An antibody Fv against the bacterial regulator BolA

The starting design was an antibody Fv that sat across a helix of BolA, a bacterial DNA-binding transcriptional regulator, and reached a neighbouring strand with its CDR-H3 loop. All structures here, and all gains, losses and neutral results, were computed rather than measured.

BolA sequence: MTTTTTRKDSIQSKLLHALAPVHLDVENESRMHSVPVGSETHFKVLVVSEAFRGLSPVERHRRVNEILREEFRAGLHALTIRAMTPDEWERQGGAGFQSPACLGGSKADPGAKSG

Starting Fv, numbered sequentially along each chain: VH: EVQLVESGGGLVQPGGSLRLSCAASGFTFSDSEMHWVRQAPGKGLEWVASIDLYSRKTYYADSVKGRFTISADTSKNTAYLQMNSLRAEDTAVYYCARTSVPEWGEPEIYYWGQGTLVTVSS VL: DIQMTQSPSSLSASVGDRVTITCRASQSISSFLAWYQQKPGKAPKLLIYSASTLQSGVPSRFSGSRSGTDFTLTISSLQPEDFATYYCQQSLSYPYTFGEGTKVEIK

Predicted complex (target, then binder):
Amino acid sequence: MTTTTTRKDSIQSKLLHALAPVHLDVENESRMHSVPVGSETHFKVLVVSEAFRGLSPVERHRRVNEILREEFRAGLHALTIRAMTPDEWERQGGAGFQSPACLGGSKADPGAKSG
Amino acid sequence: EVQLVESGGGLVQPGGSLRLSCAASGFTFSDSEMHWVRQAPGKGLEWVASIDLYSRKTYYADSVKGRFTISADTSKNTAYLQMNSLRAEDTAVYYCARTSVPEWGEPEIYYWGQGTLVTVSS
Amino acid sequence: DIQMTQSPSSLSASVGDRVTITCRASQSISSFLAWYQQKPGKAPKLLIYSASTLQSGVPSRFSGSRSGTDFTLTISSLQPEDFATYYCQQSLSYPYTFGEGTKVEIK
């Protein structure tokens, strides 16, 4: 155990405990924003769990935010979430994180997907 | 393209009823979160009700609980708002709206219909 | 319930001015904050989602920012088509709540 738990570690621990995911990626993205070097304010989460079965995309985002509410109180500013069931993840080829720059558009368009 | 088209507004007396419809196209309706948002003349936006079509859960503003019912027919790609026991303060333009969840980012209402006017007066 | 306190309620500005509109949430809402533009007789139009991300097709003179529970919409150089009413909205939890609106008028 490290002598100091990072926010990344705390997020991982809480999501592992609450969702028992088959796949979990947590990445500190603070450096991509106007914040001091070494900040732990912006994270990207890819979480694959059977616990999302029967939950809508909106409900999944809310579930993850509820699990992490203490992190938001402690300084987490923003969370980018991709939450899916194992079969949904397998249909996508088991892809990991995708950055907005890798989607073939500008950073202004990562959320412009038609719904 | 995403389209939301409201219908069913009109003039109704206090205590009366109306049913609003929102015909939807251009997206997967069955996993959508749909909303009704209203705007009284010269006033701001007020959320009224939501339905999450994937989980089938419904939610209502306190001002309309017990009087309004949101529903949907996935075979017709149509959401509804049944409005009963109408009051003068229900007079508003009623917008149908849809939440989108981007691949990376937070769910927000991305799409709005043009609105339908409901007037409740004697 | 999460209250959204928006200010100012109205402002007058000239073409080319920098305009700043603020919203404060009564509790943490993470980045579940959207900004909408509404012109008379029209439906609201999404400008900013996730607090700071510009919606496709929205001019780059619009930007959004967050500091804790304080959110800001900025128009860096006001254009004639930007005269409208602006609303913030939290999308974290029911009941969804809007700010009271800010009407931006020609000086």

BolA Arg62 formed a salt bridge with heavy-chain Glu33 and hydrogen bonds with light-chain Tyr96 and the nearby backbone. Heavy-chain Thr99, Val101 and Pro107 surrounded BolA Val58, while CDR-H2 covered the target from Gly54 to Glu59. Heavy-chain Trp104 lay against BolA Thr80, Arg82 and Phe97, and CDR-L1 met the target's Asn65 and Phe72. Each design was made from, and compared with, the best one so far, called the template.

The first design changed heavy-chain proline 107 to threonine in CDR-H3, and predicted binding was reduced. The proline had rested against BolA Val58 and His61. The variant could not be placed reliably, so its contacts were unknown, but proline's ring may have supplied both a nonpolar surface and a restraint on the loop.

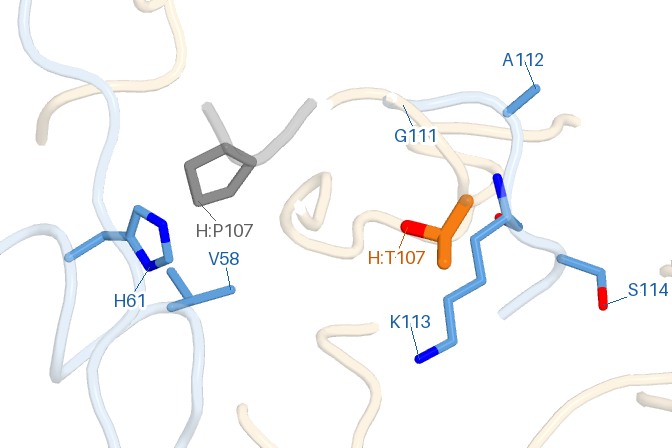
Heavy-chain proline 107 to threonine, overlaid on the template's pose near BolA Val58 and His61, with the old side chain gray, the new one orange and target residues blue. Dashes in these pictures mark polar contacts in a single prediction; the description keeps to bonds found in a majority of the models.

Two CDR-H3 swaps came together, heavy-chain serine 100 to glutamate and glutamate 106 to glutamine. Computed binding went up. Position 100 made no lasting contact in either form. Glu106 had only grazed BolA His61, Asn65 and Leu79, whereas glutamine, whose amide can donate as well as accept, hydrogen-bonded to Asn65. That bond was a plausible contributor, though neither swap was tested alone. Both entered the template.

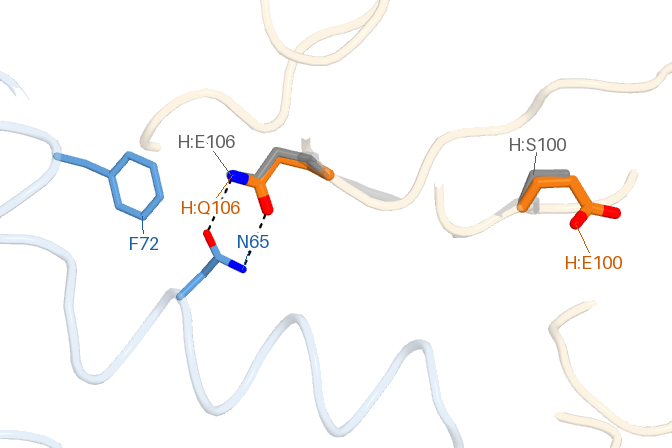
Heavy-chain glutamate 106 to glutamine and serine 100 to glutamate, with the old binder overlaid on the new pose beside BolA Asn65 and Phe72.

With heavy-chain tyrosine 54 changed to aspartate and light-chain phenylalanine 32 to tyrosine, predicted affinity was lower. In CDR-H2, Tyr54 had covered BolA Gly54, Leu55 and Ser56, and the short, charged aspartate held none of them. In CDR-L1, the new tyrosine hydrogen-bonded to BolA His61 and Asn65 as the Fv shifted. Losing the heavy-chain ring may have outweighed those new bonds.

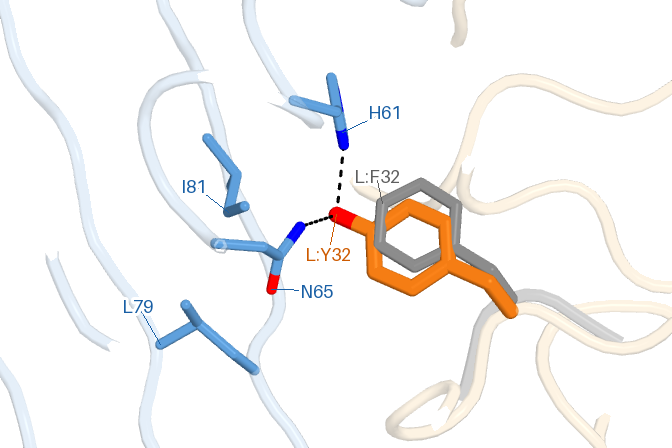
Light-chain phenylalanine 32 to tyrosine, with the old binder overlaid on the new pose near BolA His61, Asn65, Leu79 and Ile81.

Swapping heavy-chain tryptophan 104 to leucine and light-chain tyrosine 96 to aspartate was predicted to impair binding severely. In this template, the tryptophan occupied a broad BolA patch formed by Glu29, His33, His42, Phe43 and Ala78 through Thr80, while Tyr96 in CDR-L3 held BolA Arg62. No dependable pose emerged for the variant, and the loss of either aromatic side chain could have been responsible.

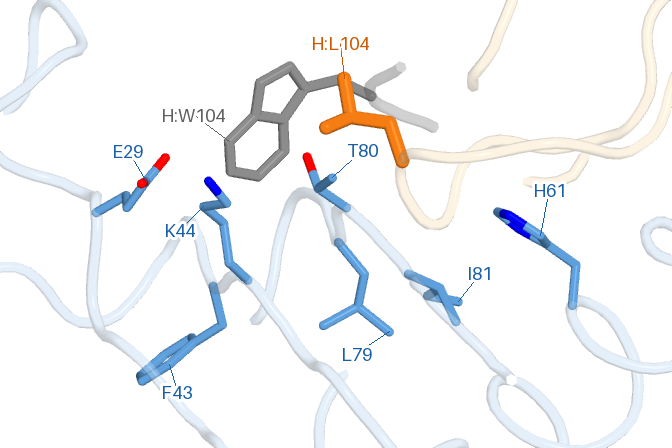
Heavy-chain tryptophan 104 to leucine, overlaid on the template's pose near BolA Glu29, Phe43, Leu79 and Thr80.

Light-chain serine 30 to phenylalanine, in CDR-L1, left predicted binding essentially unchanged. Serine had just brushed BolA Phe72, while the ring lay against Asn65, Glu66, Arg69 and Phe72. However, the Fv moved, and heavy-chain Glu33 and Ser55 lost their respective bonds to BolA Arg62 and Glu59. The gains and losses may have cancelled, and the template stayed as it was.

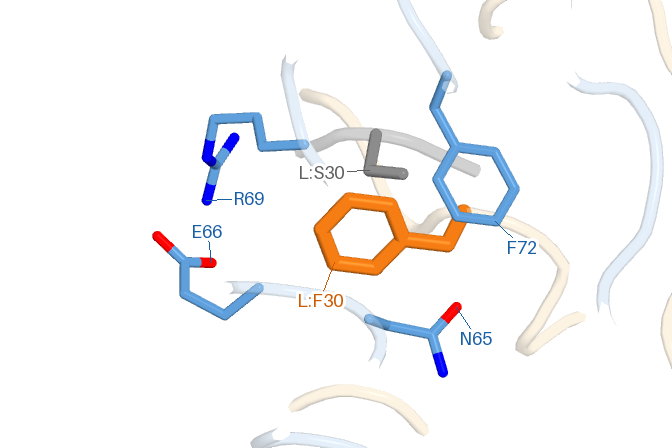
Light-chain serine 30 to phenylalanine beside BolA Asn65, Glu66, Arg69 and Phe72.

The next design changed heavy-chain glutamate 108 to isoleucine and light-chain proline 95 to lysine, and predicted affinity was higher. These positions, in CDR-H3 and CDR-L3, had no stable contact with BolA before or after. The pose adjusted, letting light-chain Ser31 hydrogen-bond to the backbone of BolA His77 and light-chain Phe32 reach BolA Phe72. The benefit therefore seemed indirect and could not be assigned to either swap. Both were carried forward.

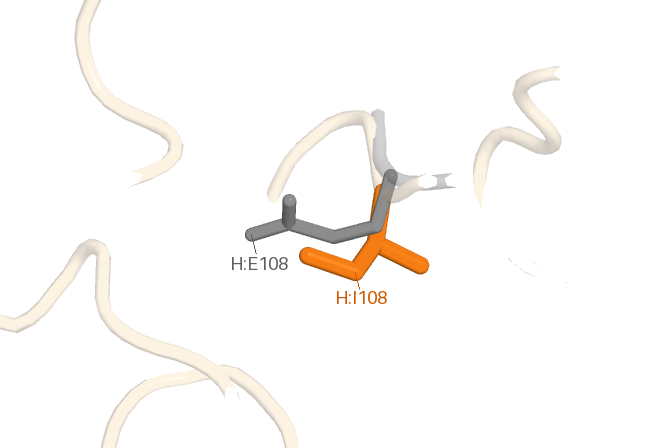
Heavy-chain glutamate 108 to isoleucine, with no BolA residue close enough to be drawn.

Heavy-chain aspartate 52 to tyrosine was paired with heavy-chain proline 107 to isoleucine. Computed binding went down sharply. In CDR-H2, Asp52 had hydrogen-bonded to BolA Ser56 despite lying near the like-charged Glu59. Tyrosine bonded to BolA Arg62 instead, and isoleucine kept the proline's partners. Meanwhile, heavy-chain Glu33 lost its salt bridge and heavy-chain Trp104 lost BolA His42 and Phe43, suggesting that the added bulk disturbed other parts of the interface.

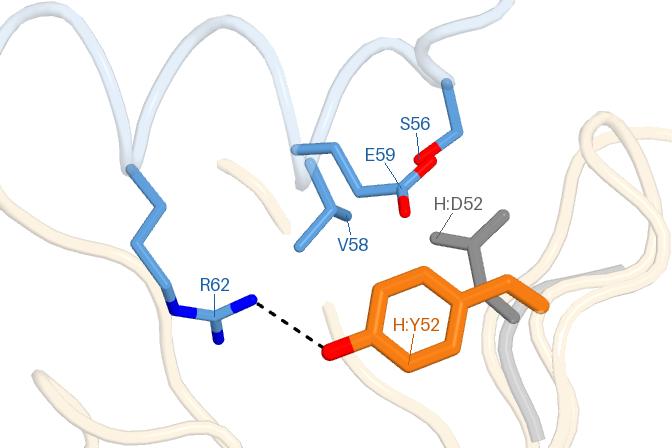
Heavy-chain aspartate 52 to tyrosine among BolA Ser56, Val58, Glu59 and Arg62.

Changing heavy-chain serine 55 to isoleucine, in CDR-H2, greatly reduced predicted binding. The serine hydroxyl had hydrogen-bonded to BolA Glu59. Isoleucine, unable to do so, settled against BolA Leu55 and Ser56 in a shifted pose, and heavy-chain Asp52, Tyr54 and Val101 each lost some packing. Because this swap stood alone, it pointed to a preference for a small polar side chain here.

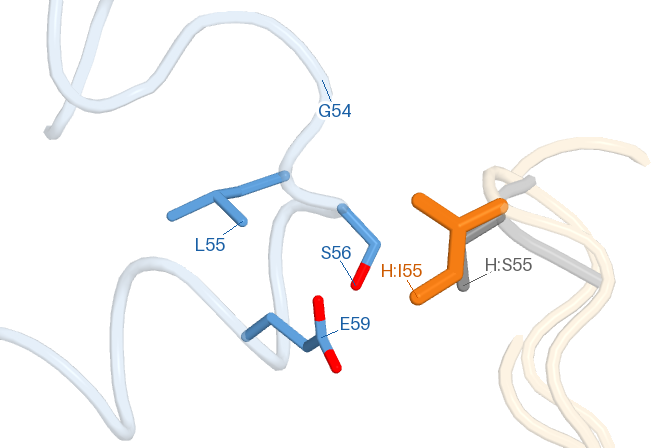
Heavy-chain serine 55 to isoleucine, with the old binder overlaid on the new pose near BolA Gly54, Leu55, Ser56 and Glu59.

For light-chain tyrosine 96 to tryptophan, predicted affinity was much lower. The tyrosine's hydrogen bond to BolA Arg62 disappeared, and tryptophan found no consistent partner. The Fv repositioned, gaining a salt bridge from heavy-chain Glu103 to BolA Arg82 but losing that glutamate's backbone bond to BolA Thr80. An aromatic ring was apparently not enough, and tyrosine's hydroxyl or smaller size probably mattered.

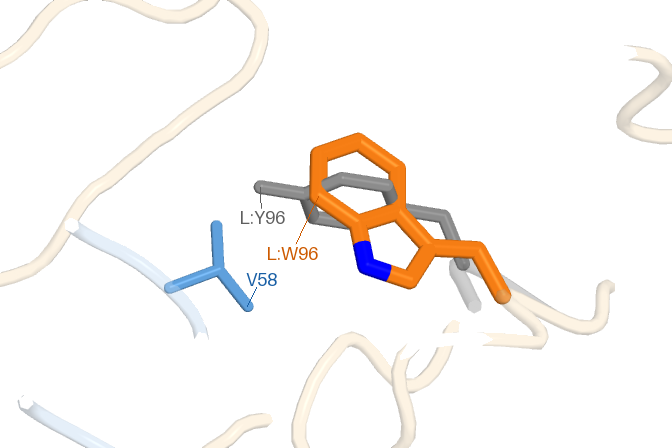
Light-chain tyrosine 96 to tryptophan, with the old binder overlaid on the new pose near BolA Val58.

Together, heavy-chain glutamate 33 to glycine and light-chain leucine 92 to phenylalanine were predicted to impair binding heavily. Glycine removed the CDR-H1 side chain that had touched BolA Val58 and paired with Arg62. Leu92, in CDR-L3, had no persistent contact in this template. The lost charge pair was a likely cause, but the variant's placement was uncertain and the phenylalanine may also have contributed.

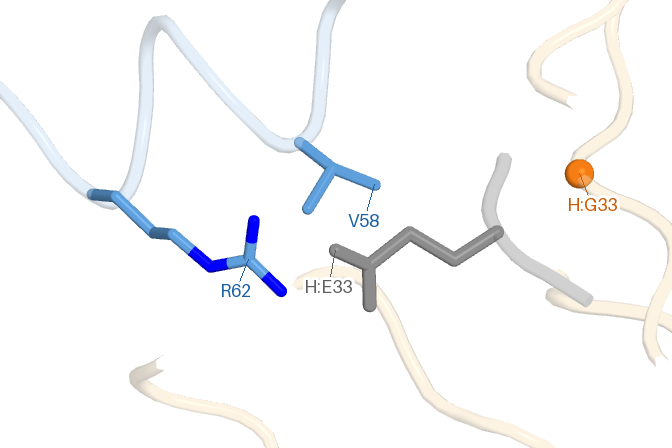
Heavy-chain glutamate 33 to glycine beside BolA Val58 and Arg62.

Another design combined heavy-chain serine 55 to tyrosine with light-chain phenylalanine 32 to leucine, and computed binding went down. Tyrosine traded the hydrogen bond to BolA Glu59 for one to the Gly54 backbone, while leucine kept BolA Asn65 but lost Phe72. The pose changed, breaking the salt bridge of heavy-chain Glu33. This again fitted a preference for serine at position 55, although the leucine could have shared the blame.

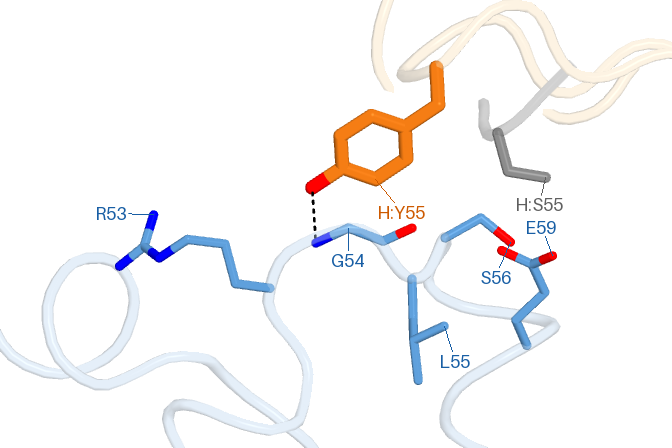
Heavy-chain serine 55 to tyrosine near BolA Gly54, Leu55, Ser56 and Glu59.

Light-chain serine 30 to phenylalanine was tried on the current template, and predicted binding was improved. Where serine had touched only BolA Phe72, the ring also met Arg69 and Arg73, whose long side chains can lie along an aromatic face. Light-chain Ser52 lost a hydrogen bond to BolA His77, but this time the pose held and the heavy-chain bonds to BolA Arg62 and Glu59 survived. That may explain why the same swap fared differently here. It joined the template.

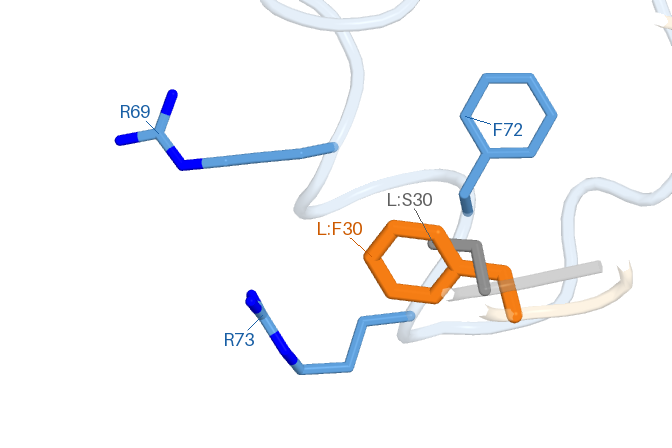
Light-chain serine 30 to phenylalanine beside BolA Arg69, Phe72 and Arg73.

Heavy-chain tyrosine 54 to glutamate came with a reversal of heavy-chain isoleucine 108 to glutamate. Predicted affinity was far lower. Of the BolA stretch that the tyrosine had covered, Glu54 retained only Ser56, and position 108 remained out of steady contact. The Fv shifted, and heavy-chain Trp104 lost BolA Glu29. Either the missing ring or the undoing of an earlier swap could have been costly.

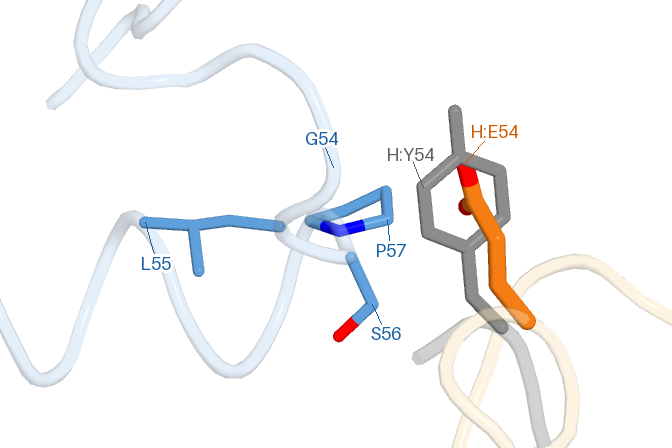
Heavy-chain tyrosine 54 to glutamate near BolA Gly54, Leu55, Ser56 and Pro57.

After swaps of heavy-chain aspartate 52 to histidine and tryptophan 104 to glutamine, predicted binding was greatly reduced. Histidine bonded to BolA Glu59 in place of Ser56, and heavy-chain Lys57 lost its salt bridge to that glutamate as the pose moved. Glutamine hydrogen-bonded to BolA Glu29, His33 and Thr80 but gave up His42 and Phe43. The new polar bonds apparently could not replace the lost packing and charge pairing.

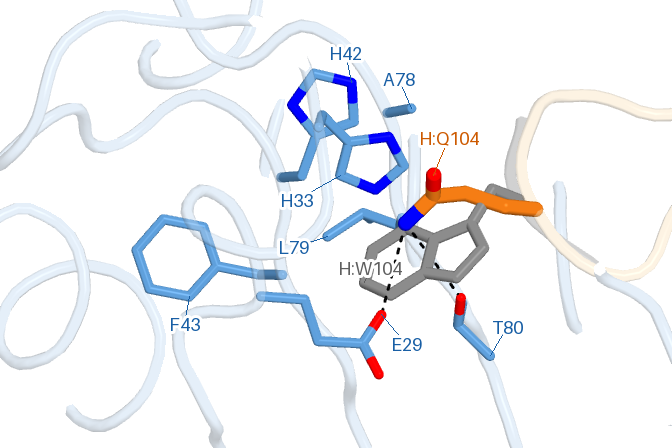
Heavy-chain tryptophan 104 to glutamine, with the old binder overlaid on the new pose among BolA Glu29, His33, His42, Phe43 and Thr80.

Heavy-chain tryptophan 104 to phenylalanine, with light-chain serine 31 to alanine, was predicted to impair binding. The smaller ring kept BolA His33, His42 and Ala78 and added His77, but lost Glu29, Phe43, Leu79 and Thr80. Position 31 in CDR-L1 only skimmed BolA His77 in either form, so the ring's reduced coverage seemed the likelier explanation, though it was not isolated.

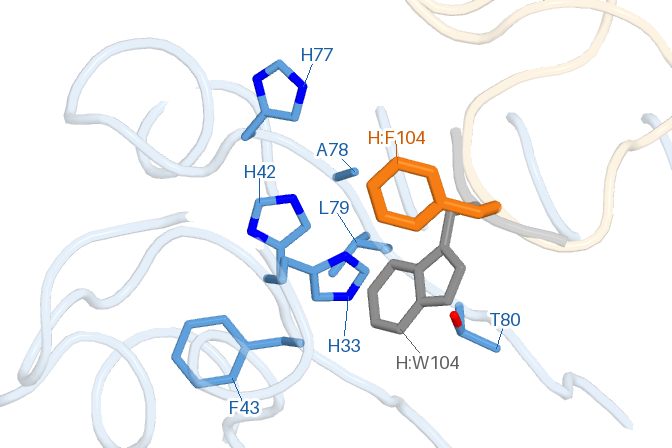
Heavy-chain tryptophan 104 to phenylalanine among BolA His33, His42, Phe43 and His77 through Thr80.

When heavy-chain phenylalanine 29 went to tyrosine and heavy-chain tyrosine 54 to glutamate, computed binding went down steeply. Position 29, in CDR-H1, had no regular target contact either way, and Glu54 still lay along BolA Gly54 to Ser56, so local contacts did not explain the drop. The Fv did move, with heavy-chain Trp104 leaving BolA Glu29 and meeting Arg82 and Phe97.

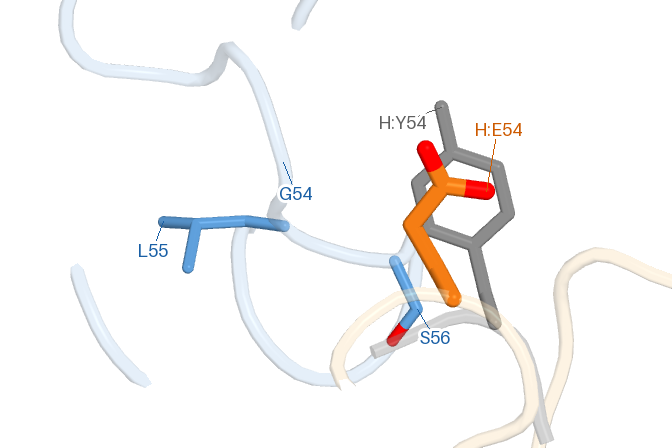
Heavy-chain tyrosine 54 to glutamate beside BolA Gly54, Leu55 and Ser56.

A design carrying heavy-chain threonine 99 to aspartate and tryptophan 104 to valine had much lower predicted affinity. In CDR-H3, threonine had sat against the nonpolar BolA Val58, which the charged aspartate scarcely reached. Valine made only glancing contact with BolA Ala78 through Thr80 in the altered pose. Both swaps thinned the packing, so both may have contributed.

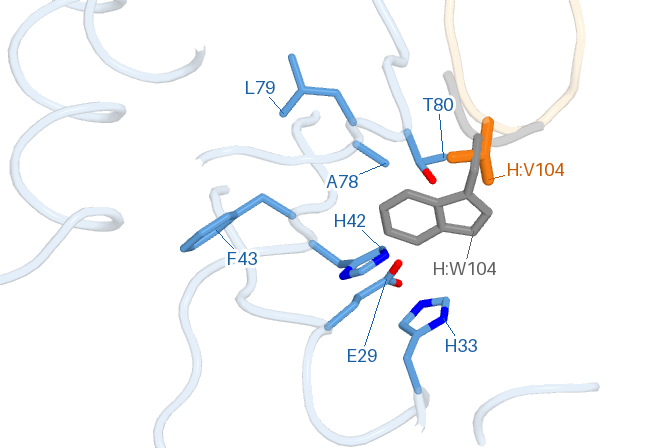
Heavy-chain tryptophan 104 to valine among BolA Glu29, His33, His42, Phe43 and Ala78 through Thr80.

The best design overall carried heavy-chain serine 100 to glutamate, glutamate 106 to glutamine and glutamate 108 to isoleucine, with light-chain serine 30 to phenylalanine and proline 95 to lysine. Its predicted binding was greatly improved over the start, and its interface was modelled with moderate confidence. Among the new side chains, only light-chain Phe30 made steady contact with BolA, as the earlier hydrogen bond from heavy-chain Gln106 was no longer evident.

Final Fv: VH: EVQLVESGGGLVQPGGSLRLSCAASGFTFSDSEMHWVRQAPGKGLEWVASIDLYSRKTYYADSVKGRFTISADTSKNTAYLQMNSLRAEDTAVYYCARTEVPEWGQPIIYYWGQGTLVTVSS VL: DIQMTQSPSSLSASVGDRVTITCRASQSIFSFLAWYQQKPGKAPKLLIYSASTLQSGVPSRFSGSRSGTDFTLTISSLQPEDFATYYCQQSLSYKYTFGEGTKVEIK

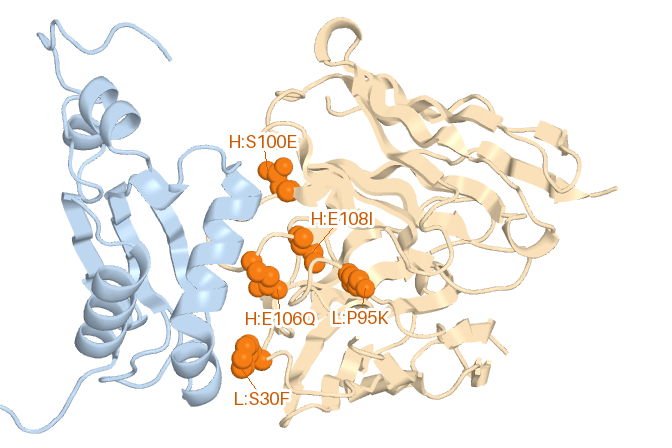
The whole final complex, with BolA pale blue, the Fv pale orange and the side chains that differ from the start as orange spheres.

The predictions favored a binder that met BolA's exposed helix with matching polar groups: acidic heavy-chain Glu33 and the hydroxyl of light-chain Tyr96 for BolA Arg62, and small heavy-chain Ser55 and basic Lys57 for BolA Glu59. Alongside them, heavy-chain Asp52 bonded to BolA Ser56, and compact heavy-chain Thr99, Val101 and Pro107 enclosed BolA Val58. Around this core they favored aromatic rings, with heavy-chain Tyr54 on the target loop before the helix, heavy-chain Trp104 across the strands, and light-chain Phe30 and Phe32 by BolA Phe72.

The clearest things to avoid, judging by the predictions for single swaps, were isoleucine at heavy-chain 55 and tryptophan at light-chain 96, followed by threonine at heavy-chain 107. Shrinking heavy-chain Trp104, making heavy-chain 54 acidic, enlarging heavy-chain Asp52 or removing the charge of heavy-chain Glu33 also accompanied lower predicted affinity, though always beside another swap. New contacts generally failed to raise computed binding when the existing bonds to BolA Glu59 or Arg62 were lost.